# Designing a minibinder for bacterial calpastatin

The target is calpastatin from bacteria, possibly a single domain of it.

Target sequence: MKDAYNLQRFVDAQQPLFQQVLTELEAGQKRSHWMWFVFPQIQGLGRSDTARHYAITDLDEARAYLQHPVLGPRLEQCAAIIAPQVERSARQIFSSPDDMKLHSSMTLFSIAAPERPVFQKVLDTFFGGERDAMTVNLLSR

Starting binder: DDREAEERFRELMRAYREIIDDLEDGKASAEAIEALRKEMKEFFEELRERLKEFPNPYLREMYAQLEDRIDYLELMLAKRRQQ

The predicted pose of the binder on its target:
């Protein structure tokens, strides 16, 4: 099947370190650099080459990401690990500015797949159930 | 010199933490955010040039952290322009 969005870029980036991602999330403390390609954001939030490279262009790409046999399950797994961590803030787990990347990413995927409740659960735990307004605005363009 | 770069980095990270605290308190001015963004961007570009000449894990770590924080400050400035 053709990869119209080049989702392979995420698979390649995650391949050497995904077990480390899980370990850090389970411990409740992110310690290494993987946020852009593990919790992807809508296009328009960052201007760096790295931010643009891993940006999700629209809801169709976000849905394709979730339907991907590797990436979809990985994102749900990551969200499921942190959603119950109610005794820590997103700032405590991810630091600034990665806490805001989590907010943007979970907003994007909660809109892309409202039938998958785990993304909204992360928003409930860490963000008072509120969507990231900038992500919502960028999706309406 | 790595020592000079580390001291500059620590100074900028301290300033960043202060800006984040001010943002949470509603006290951050656009002028202060822009000033820090410019200083961080200057150092970021300097590190990029040094990494081309002498790859160095300390400089790579500083580079990655600056990239993240510059992106965030630019986002905060963009939000203010839309108000």
């Amino acid at each position: 099947m053709k990869d119209a969005y080049n989702l392979q870029r995420f698979v390649d980036a995650q391949q050497p370190l995904f077990q480390q991602v899980l370990t850090e999330l389970e411990a409740g403390q992110k310690r290494s650099h993987w946020m852009w390609f593990v919790f992807p954001q809508i296009q328009g939030l960052g201007r760096s080459d790295t931010a643009r490279h891993y940006a999700i262009t629209d809801l169709d790409e976000a849905r394709a990401y979730l339907q991907h046999p590797v990436l979809g399950p990985r994102l749900e797994q990551c969200a499921a690990i942190i959603a119950p961590q109610v005794e820590r803030s997103a700032r405590q787990i991810f630091s600034s500015p990665d806490d805001m990347k989590l907010h943007s990413s979970m907003t994007l995927f909660s809109i892309a797949a409202p039938e998958r409740p785990v993304f909204q659960k992360v928003l409930d735990t860490f963000f008072g159930g509120e969507r990231d307004a900038m992500t919502v605005n960028l999706l309406s363009r | 010199d790595d020592r000079e770069a580390e001291e500059r980095f620590r100074e900028l990270m301290r300033a960043y933490r202060e800006i984040i605290d001010d943002l949470e308190d509603g006290k951050a001015s656009a002028e202060a955010i822009e000033a820090l963004r410019k200083e961080m961007k200057e150092f970021f570009e300097e590190l990029r040039e040094r990494l081309k000449e002498f790859p160095n894990p300390y400089l790579r770590e500083m580079y990655a952290q600056l990239e993240d924080r510059i992106d965030y400050l630019e986002l905060m400035l963009a939000k203010r322009r839309q108000q």

All structures and shifts in binding described here come from computation, not from measurement.

## 1. Position 75

Binder Leu75, on helix 3, rests against target Met134. What follows from changing Leu75 to Ile?

Predicted affinity is essentially unchanged, so the starting design remains the parent, the best design so far. Ile75 keeps Met134 and also reaches target Leu45. Either branched side chain seems to suit this hydrophobic patch.

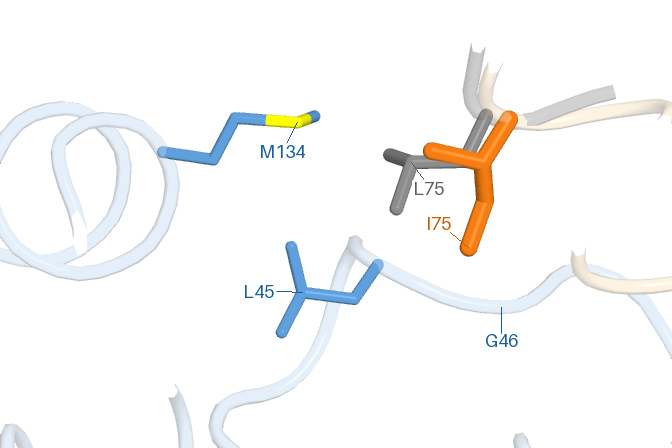
Leu75 to Ile near Leu45, Gly46 and Met134, with the old side chain gray, the new one orange and target residues blue. Throughout, dashed lines are the polar contacts of just the one model drawn; the text goes by what most predictions agree on, which may be fewer bonds.

## 2. Positions 60, 72 and 74

Binder Arg60 has no lasting target contact, Tyr72 lies against target Pro97 and Met100, and Glu74 grazes target Arg47. How does a variant with Arg60 to Ile, Tyr72 to Gln and Glu74 to Asn fare?

Predicted affinity falls sharply, and the parent stays. The variant cannot be placed reliably on the target. Losing the aromatic ring is a plausible cause, but the three changes cannot be separated here.

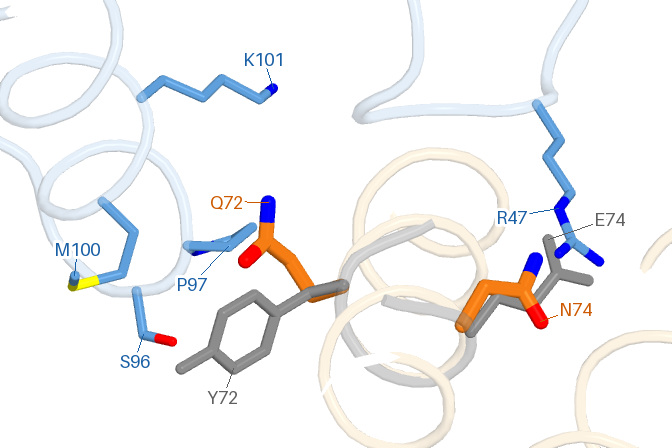
Tyr72 to Gln and Glu74 to Asn, laid onto the parent's pose near target Arg47, Pro97 and Met100.

## 3. Position 64

Binder Ala64 touches target His33. What is the effect of Ala64 to Leu?

The predicted effect is positive, and this variant becomes the parent. Leu64 meets the same histidine, probably covering more of its ring than alanine's methyl group can.

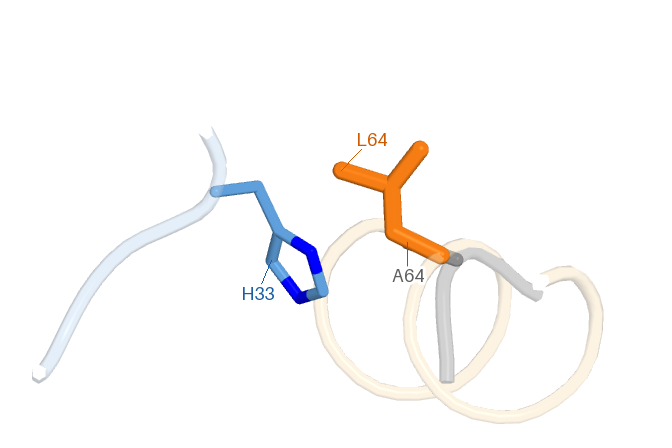
Ala64 to Leu beside target His33.

## 4. Position 39

Binder Glu39, on helix 2, makes no persistent contact with the target. What does Glu39 to Arg do?

Predicted affinity holds level, and the change is not kept. Arg39 also stays clear of the target, which likely explains why reversing the charge matters so little.

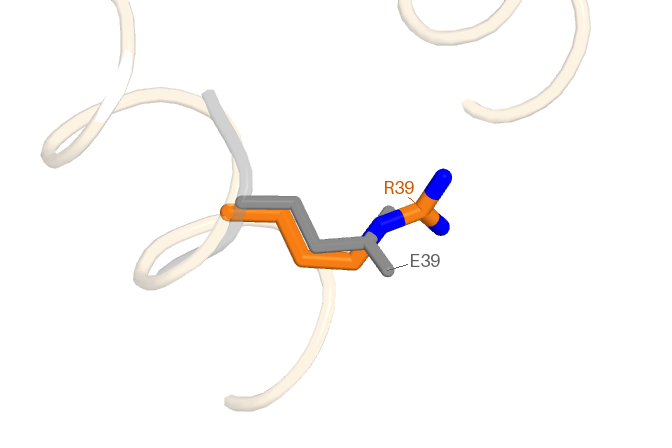
Glu39 to Arg, with no target residue close enough to draw.

## 5. Position 68

Binder Asp68 contacts target Trp36 and Pro97, hydrogen-bonds to that tryptophan and forms a salt bridge with target Lys101. It also sits near the like-charged target Asp98. What happens with Asp68 to Ser?

The predicted effect is strongly negative, so Asp68 stays. No dependable binding pose emerges. In this parent, the aspartate's interactions apparently outweigh any repulsion from Asp98.

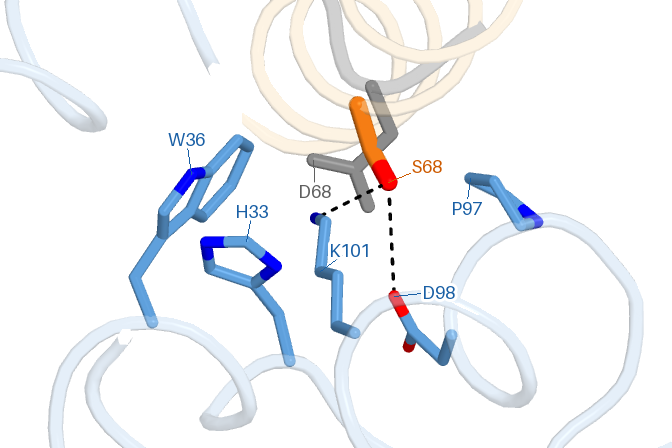
Asp68 to Ser among target His33, Trp36, Pro97, Asp98 and Lys101.

## 6. Positions 20 and 69

Binder Ile20, on helix 1, brushes target Arg91 and Ser96. Binder Arg69 hydrogen-bonds to the Ser96 backbone and leans on target Pro97. What comes of Ile20 to Val together with Arg69 to Thr?

Predicted affinity rises, and both changes carry forward. Val20 settles against Ser96, Thr69 only skims Pro97, and binder Asp68 loses its hydrogen bond to target Trp36. Smaller side chains may let this target loop sit more comfortably, though neither change can take the credit from this variant alone.

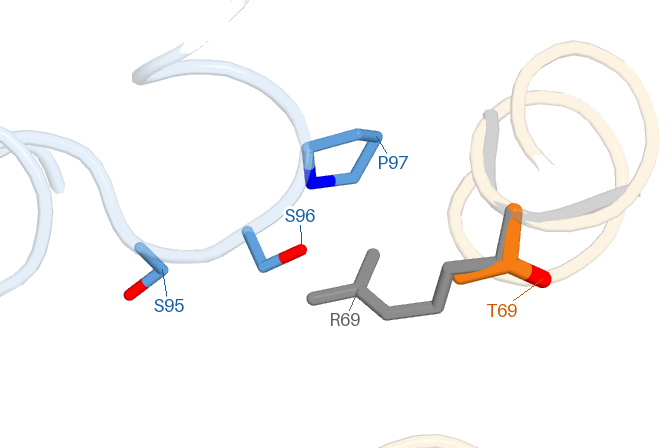
Arg69 to Thr beside target Ser95, Ser96 and Pro97.

## 7. Position 72

Binder Tyr72 still covers target Pro97 and Met100. What does Tyr72 to Gln do on its own?

Predicted affinity falls steeply, with no credible pose, and the parent is retained. A broad aromatic ring suits the nonpolar surfaces of proline and methionine, and the narrower, polar glutamine probably cannot replace it unaided.

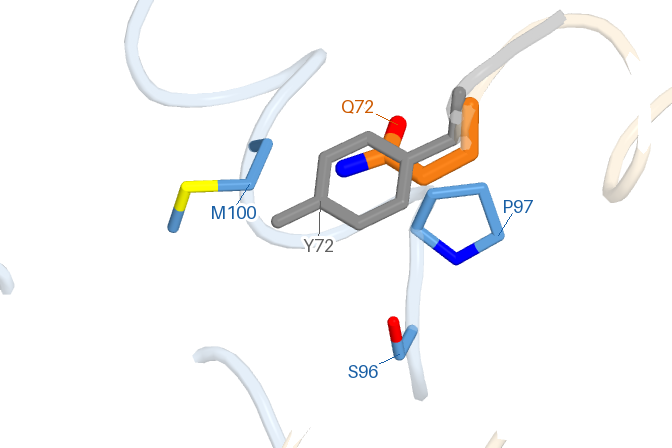
Tyr72 to Gln, laid onto the parent's pose near target Ser96, Pro97 and Met100.

## 8. Positions 67 and 74

Binder Glu67 lies against target Ser48 and hydrogen-bonds to target Thr50, while binder Glu74 lightly touches target Arg47. How do Glu67 to Asp and Glu74 to Arg work out together?

Their predicted effect is strongly negative, and neither is kept. The binding pose becomes uncertain. Aspartate may be too short to reach Thr50, and Arg74 may repel Arg47; either or both could be responsible.

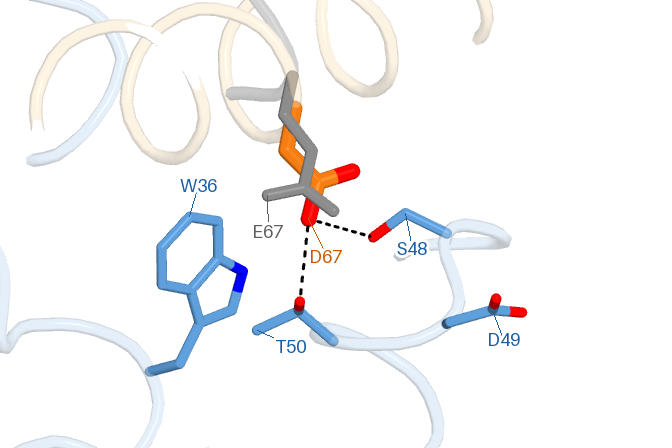
Glu67 to Asp near target Trp36, Ser48, Asp49 and Thr50.

## 9. Position 68

The parent now carries Val20 and Thr69. Its Asp68 contacts target Trp36 and Pro97 and pairs with Lys101 close to Asp98, but no longer hydrogen-bonds to Trp36. What does Asp68 to Ser do in this setting?

This time predicted affinity rises, giving a new parent. Ser68 nestles against Trp36 and hydrogen-bonds to Lys101, while binder Glu67 gains a hydrogen bond to the backbone of target Thr50. Serine keeps a link to the lysine without putting negative charge beside Asp98. The contrast with variant 5 suggests that the changes at 20 and 69 have made the aspartate dispensable.

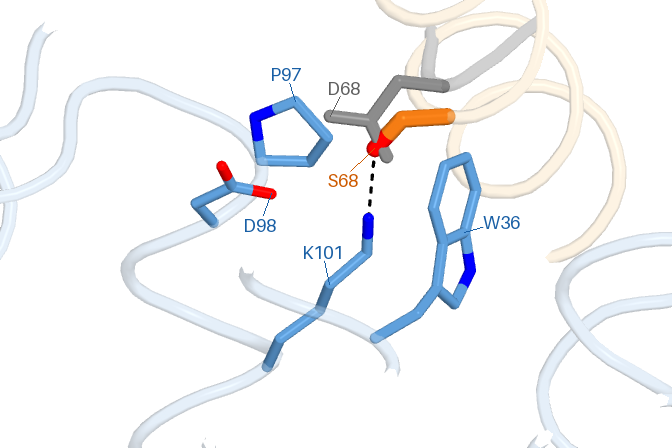
Asp68 to Ser among target Trp36, Pro97, Asp98 and Lys101.

## 10. Position 72

With Ser68 in place, binder Tyr72 continues to rest on target Pro97 and Met100. How does Tyr72 to Gln fare now?

Predicted affinity again falls a long way, and Tyr72 stays. The variant finds no reliable pose, so the binder still seems to depend on nonpolar cover for this patch.

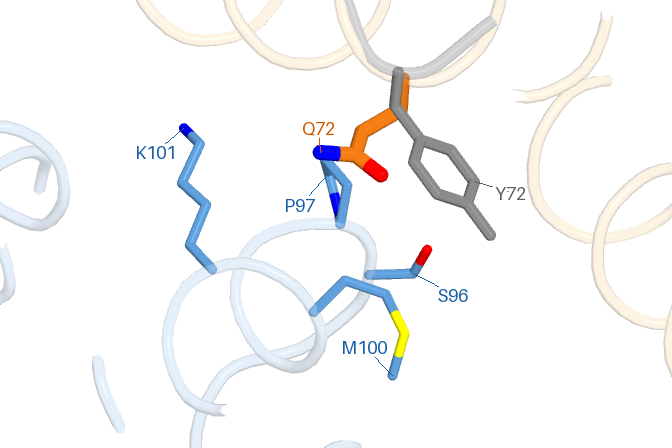
Tyr72 to Gln, laid onto the parent's pose near target Ser96, Pro97, Met100 and Lys101.

## 11. Position 65

Binder Gln65 sits against target His33. What results from Gln65 to Asp?

The predicted effect is strongly negative, and the parent stands. Asp65 keeps the contact and adds a hydrogen bond to His33, while binder Lys79 loses touch with target Met134. The new bond may draw helix 3 into a poorer position, although the contacts do not fully explain so large a loss.

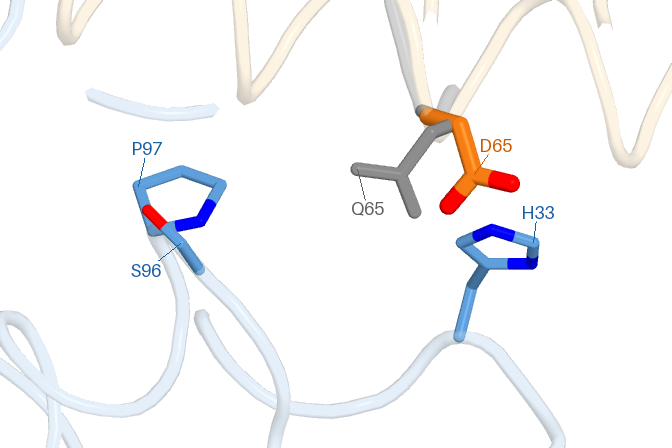
Gln65 to Asp near target His33, Ser96 and Pro97.

## 12. Positions 48, 61 and 78

Binder Arg48 and Ala78 have no lasting target contacts. Binder Glu61 lies against target His33 and hydrogen-bonds to it through both backbone and side chain. What is the result of Arg48 to Lys, Glu61 to Ser and Ala78 to Tyr?

Predicted affinity rises, and all three enter the parent. Lys48 remains away from the target. Ser61 preserves the hydrogen bonding, though it and binder Gln65 no longer press against His33. Tyr78 reaches target Met134. An aromatic ring against methionine is a plausible source of the gain, but that change is not tested alone.

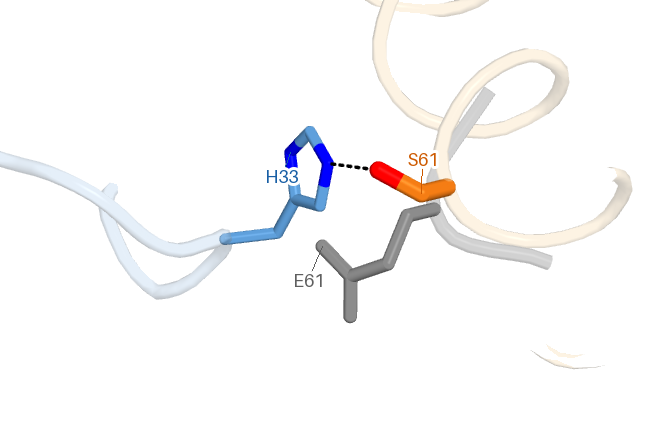
Glu61 to Ser beside target His33.

## 13. Positions 65, 74 and 75

Binder Gln65 now just grazes target His33, Ser96 and Pro97. Binder Glu74 forms a salt bridge with target Arg47, and Leu75 contacts target Leu45. What follows from Gln65 to Leu, Glu74 to Leu and Leu75 to Tyr?

Predicted affinity falls heavily, and the variant is set aside. It has no trustworthy pose. Leu74 cannot form the salt bridge, and Tyr75 may crowd a site that accepts leucine or isoleucine, but the share of each change is unknown.

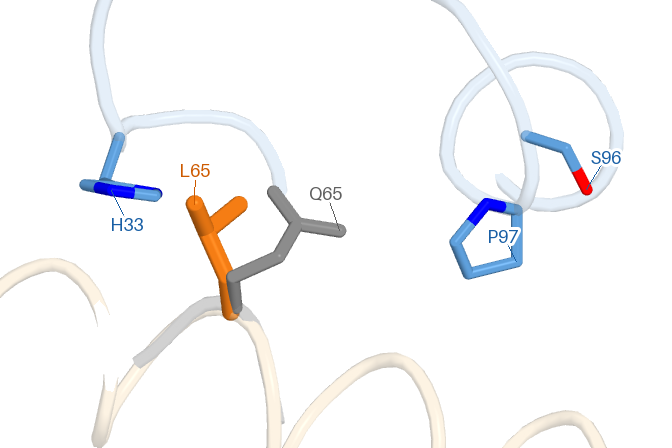
Gln65 to Leu, laid onto the parent's pose near target His33, Ser96 and Pro97.

## 14. Positions 65 and 76

Binder Gln65 makes only glancing contact with target His33, Ser96 and Pro97, and binder Met76 has no steady partner. What do Gln65 to Asp and Met76 to Phe do together?

The predicted effect is negative, so the parent stays. Asp65 contacts and hydrogen-bonds to His33, and Phe76 meets target Met100. Binder Tyr72 gains a hydrogen bond to target Gln41 and contact with Lys101, and binder Glu67 closes on target Thr50. However, binder Ser61 loses a hydrogen bond to His33, and Leu75 leaves target Leu45. Given variant 11, Asp65 is the likelier cause.

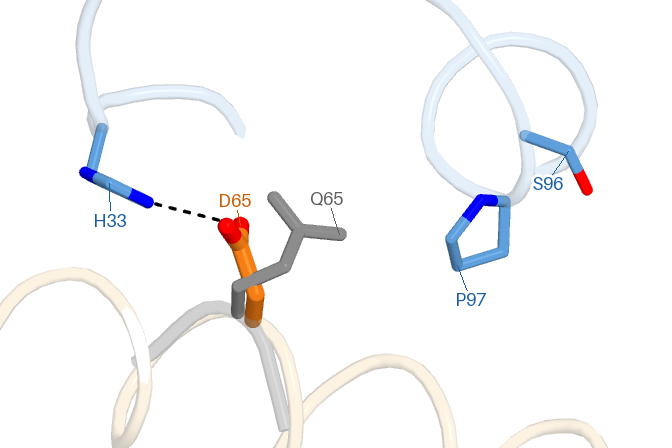
Gln65 to Asp near target His33, Ser96 and Pro97.

## 15. Position 69

Binder Thr69 skims target Pro97. What happens with Thr69 to Arg, which restores the starting residue?

Predicted affinity falls markedly, and Thr69 is retained. Arg69 regains its hydrogen bond to the target Ser96 backbone and its contact with Pro97, and binder Gln65 returns to target His33. Meanwhile, binder Ser61 loses its backbone hydrogen bond to His33, and Leu75 parts from target Leu45. The long arginine probably secures its own contacts at the expense of the overall fit.

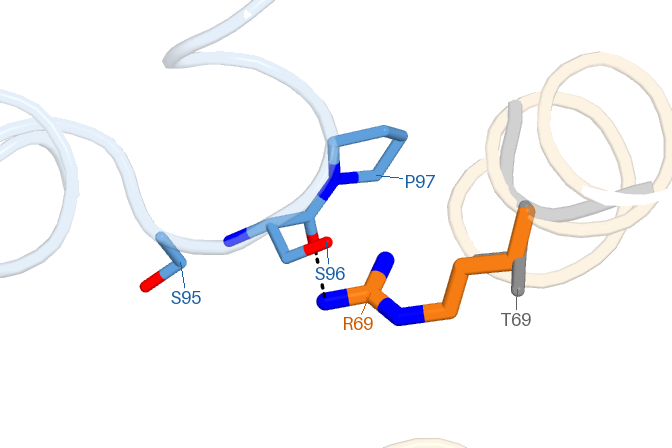
Thr69 to Arg beside target Ser95, Ser96 and Pro97.

## 16. Position 71

Binder Asp71 tucks against target Gly46 and Ser48, hydrogen-bonding to the backbone of Arg47 and Ser48 and to the Ser48 side chain. What does Asp71 to Tyr do?

The predicted effect is strongly negative, and Asp71 stays. No convincing pose remains. A compact carboxylate is well suited to accepting hydrogen bonds from a loop's backbone, and a bulky tyrosine probably neither fits nor replaces them.

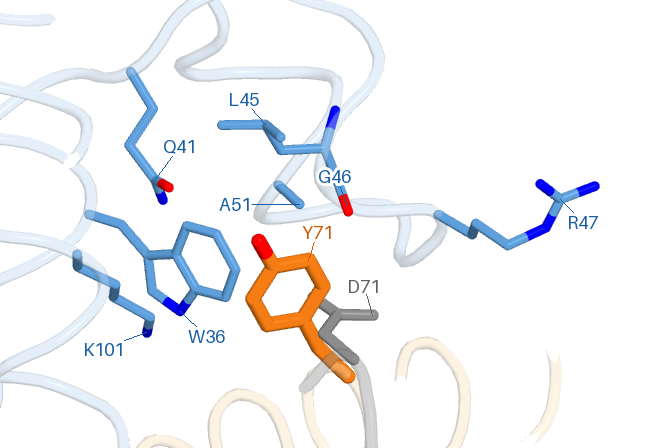
Asp71 to Tyr near target Trp36, Leu45, Gly46, Arg47 and Lys101.

## 17. Positions 72 and 76

Binder Tyr72 covers target Pro97 and Met100, while binder Met76, one helical turn away, has no regular target contact. How does Tyr72 to Gln fare alongside Met76 to Phe?

Predicted affinity barely moves, and the parent is kept. Gln72 holds on to Pro97 and Met100, Phe76 adds its ring against Met100, and binder Glu67 gains contact with target Thr50. Phenylalanine may supply the nonpolar cover missing in variants 7 and 10. This parent also carries the changes from variant 12, however, so Phe76 may not be the whole explanation.

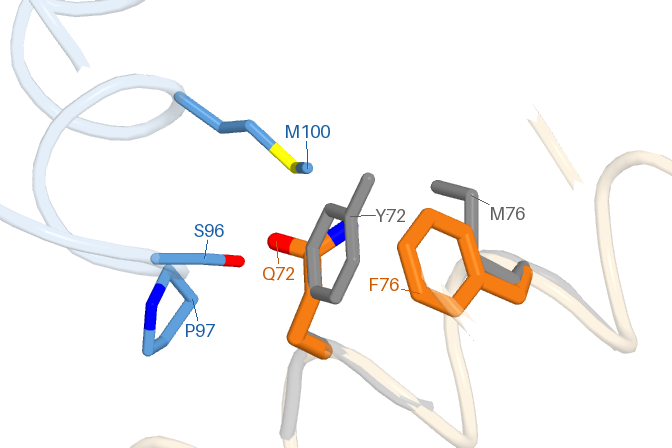
Tyr72 to Gln and Met76 to Phe near target Ser96, Pro97 and Met100.

## 18. Position 19

Binder Ile19, on helix 1, has no sustained contact with the target. What is the effect of Ile19 to Met?

The predicted effect is neutral, and the change is not adopted. Met19 does not engage the target either, so this exchange of hydrophobic residues probably leaves the interface undisturbed.

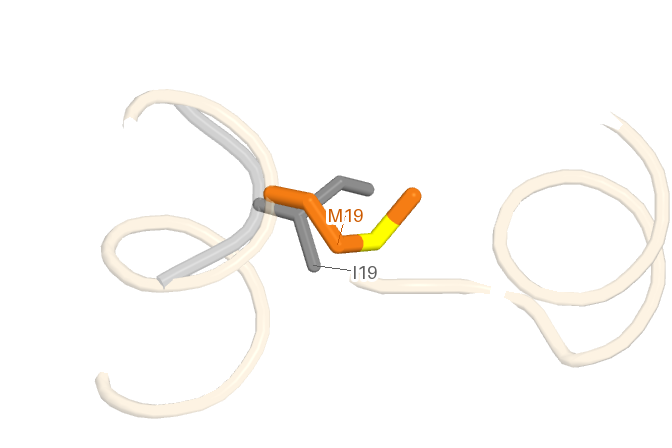
Ile19 to Met, with no target residue close enough to draw.

## What the predictions favor

The best design overall is variant 12, with a confidently modelled interface and far higher predicted affinity than the start. It carries Val20, Lys48, Ser61, Leu64, Ser68, Thr69 and Tyr78.

Final binder: DDREAEERFRELMRAYREIVDDLEDGKASAEAIEALRKEMKEFFEELKERLKEFPNPYLRSMYLQLESTIDYLELMLYKRRQQ

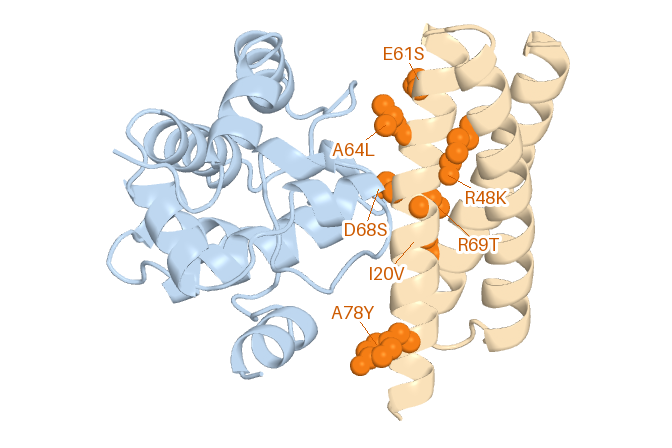
The final complex, with the target pale blue, the binder pale orange and side chains that differ from the start as orange spheres.

Binder helix 3 carries most of the interface. On helix 1, Tyr16 hydrogen-bonds to target Ser96 and Glu24 pairs with target Arg91, though neither is varied.

Along the target stretch from Gly46 to Thr50, the predictions favor acidic binder residues: Asp71 for the loop backbone and, less certainly, Glu67 for Thr50 and Glu74 for Arg47. Target His33 suits a hydrogen-bonding residue at binder position 61 and a leucine at 64. Small polar residues do best at 68 and 69, with Ser68 favored only once Val20 and Thr69 are present.

The target's nonpolar patches call for hydrophobic cover: an aromatic ring at binder position 72, or possibly 76, for the Pro97 and Met100 patch; leucine or isoleucine at 75 near Leu45; and probably tyrosine at 78 for Met134.

The predictions argue against aspartate at 65, a bulky ring at 71, restoring arginine at 69, and removing the ring at 72 with nothing to replace it. They also warn against judging a change by a new hydrogen bond alone, since it can come with lost contacts elsewhere along the helix.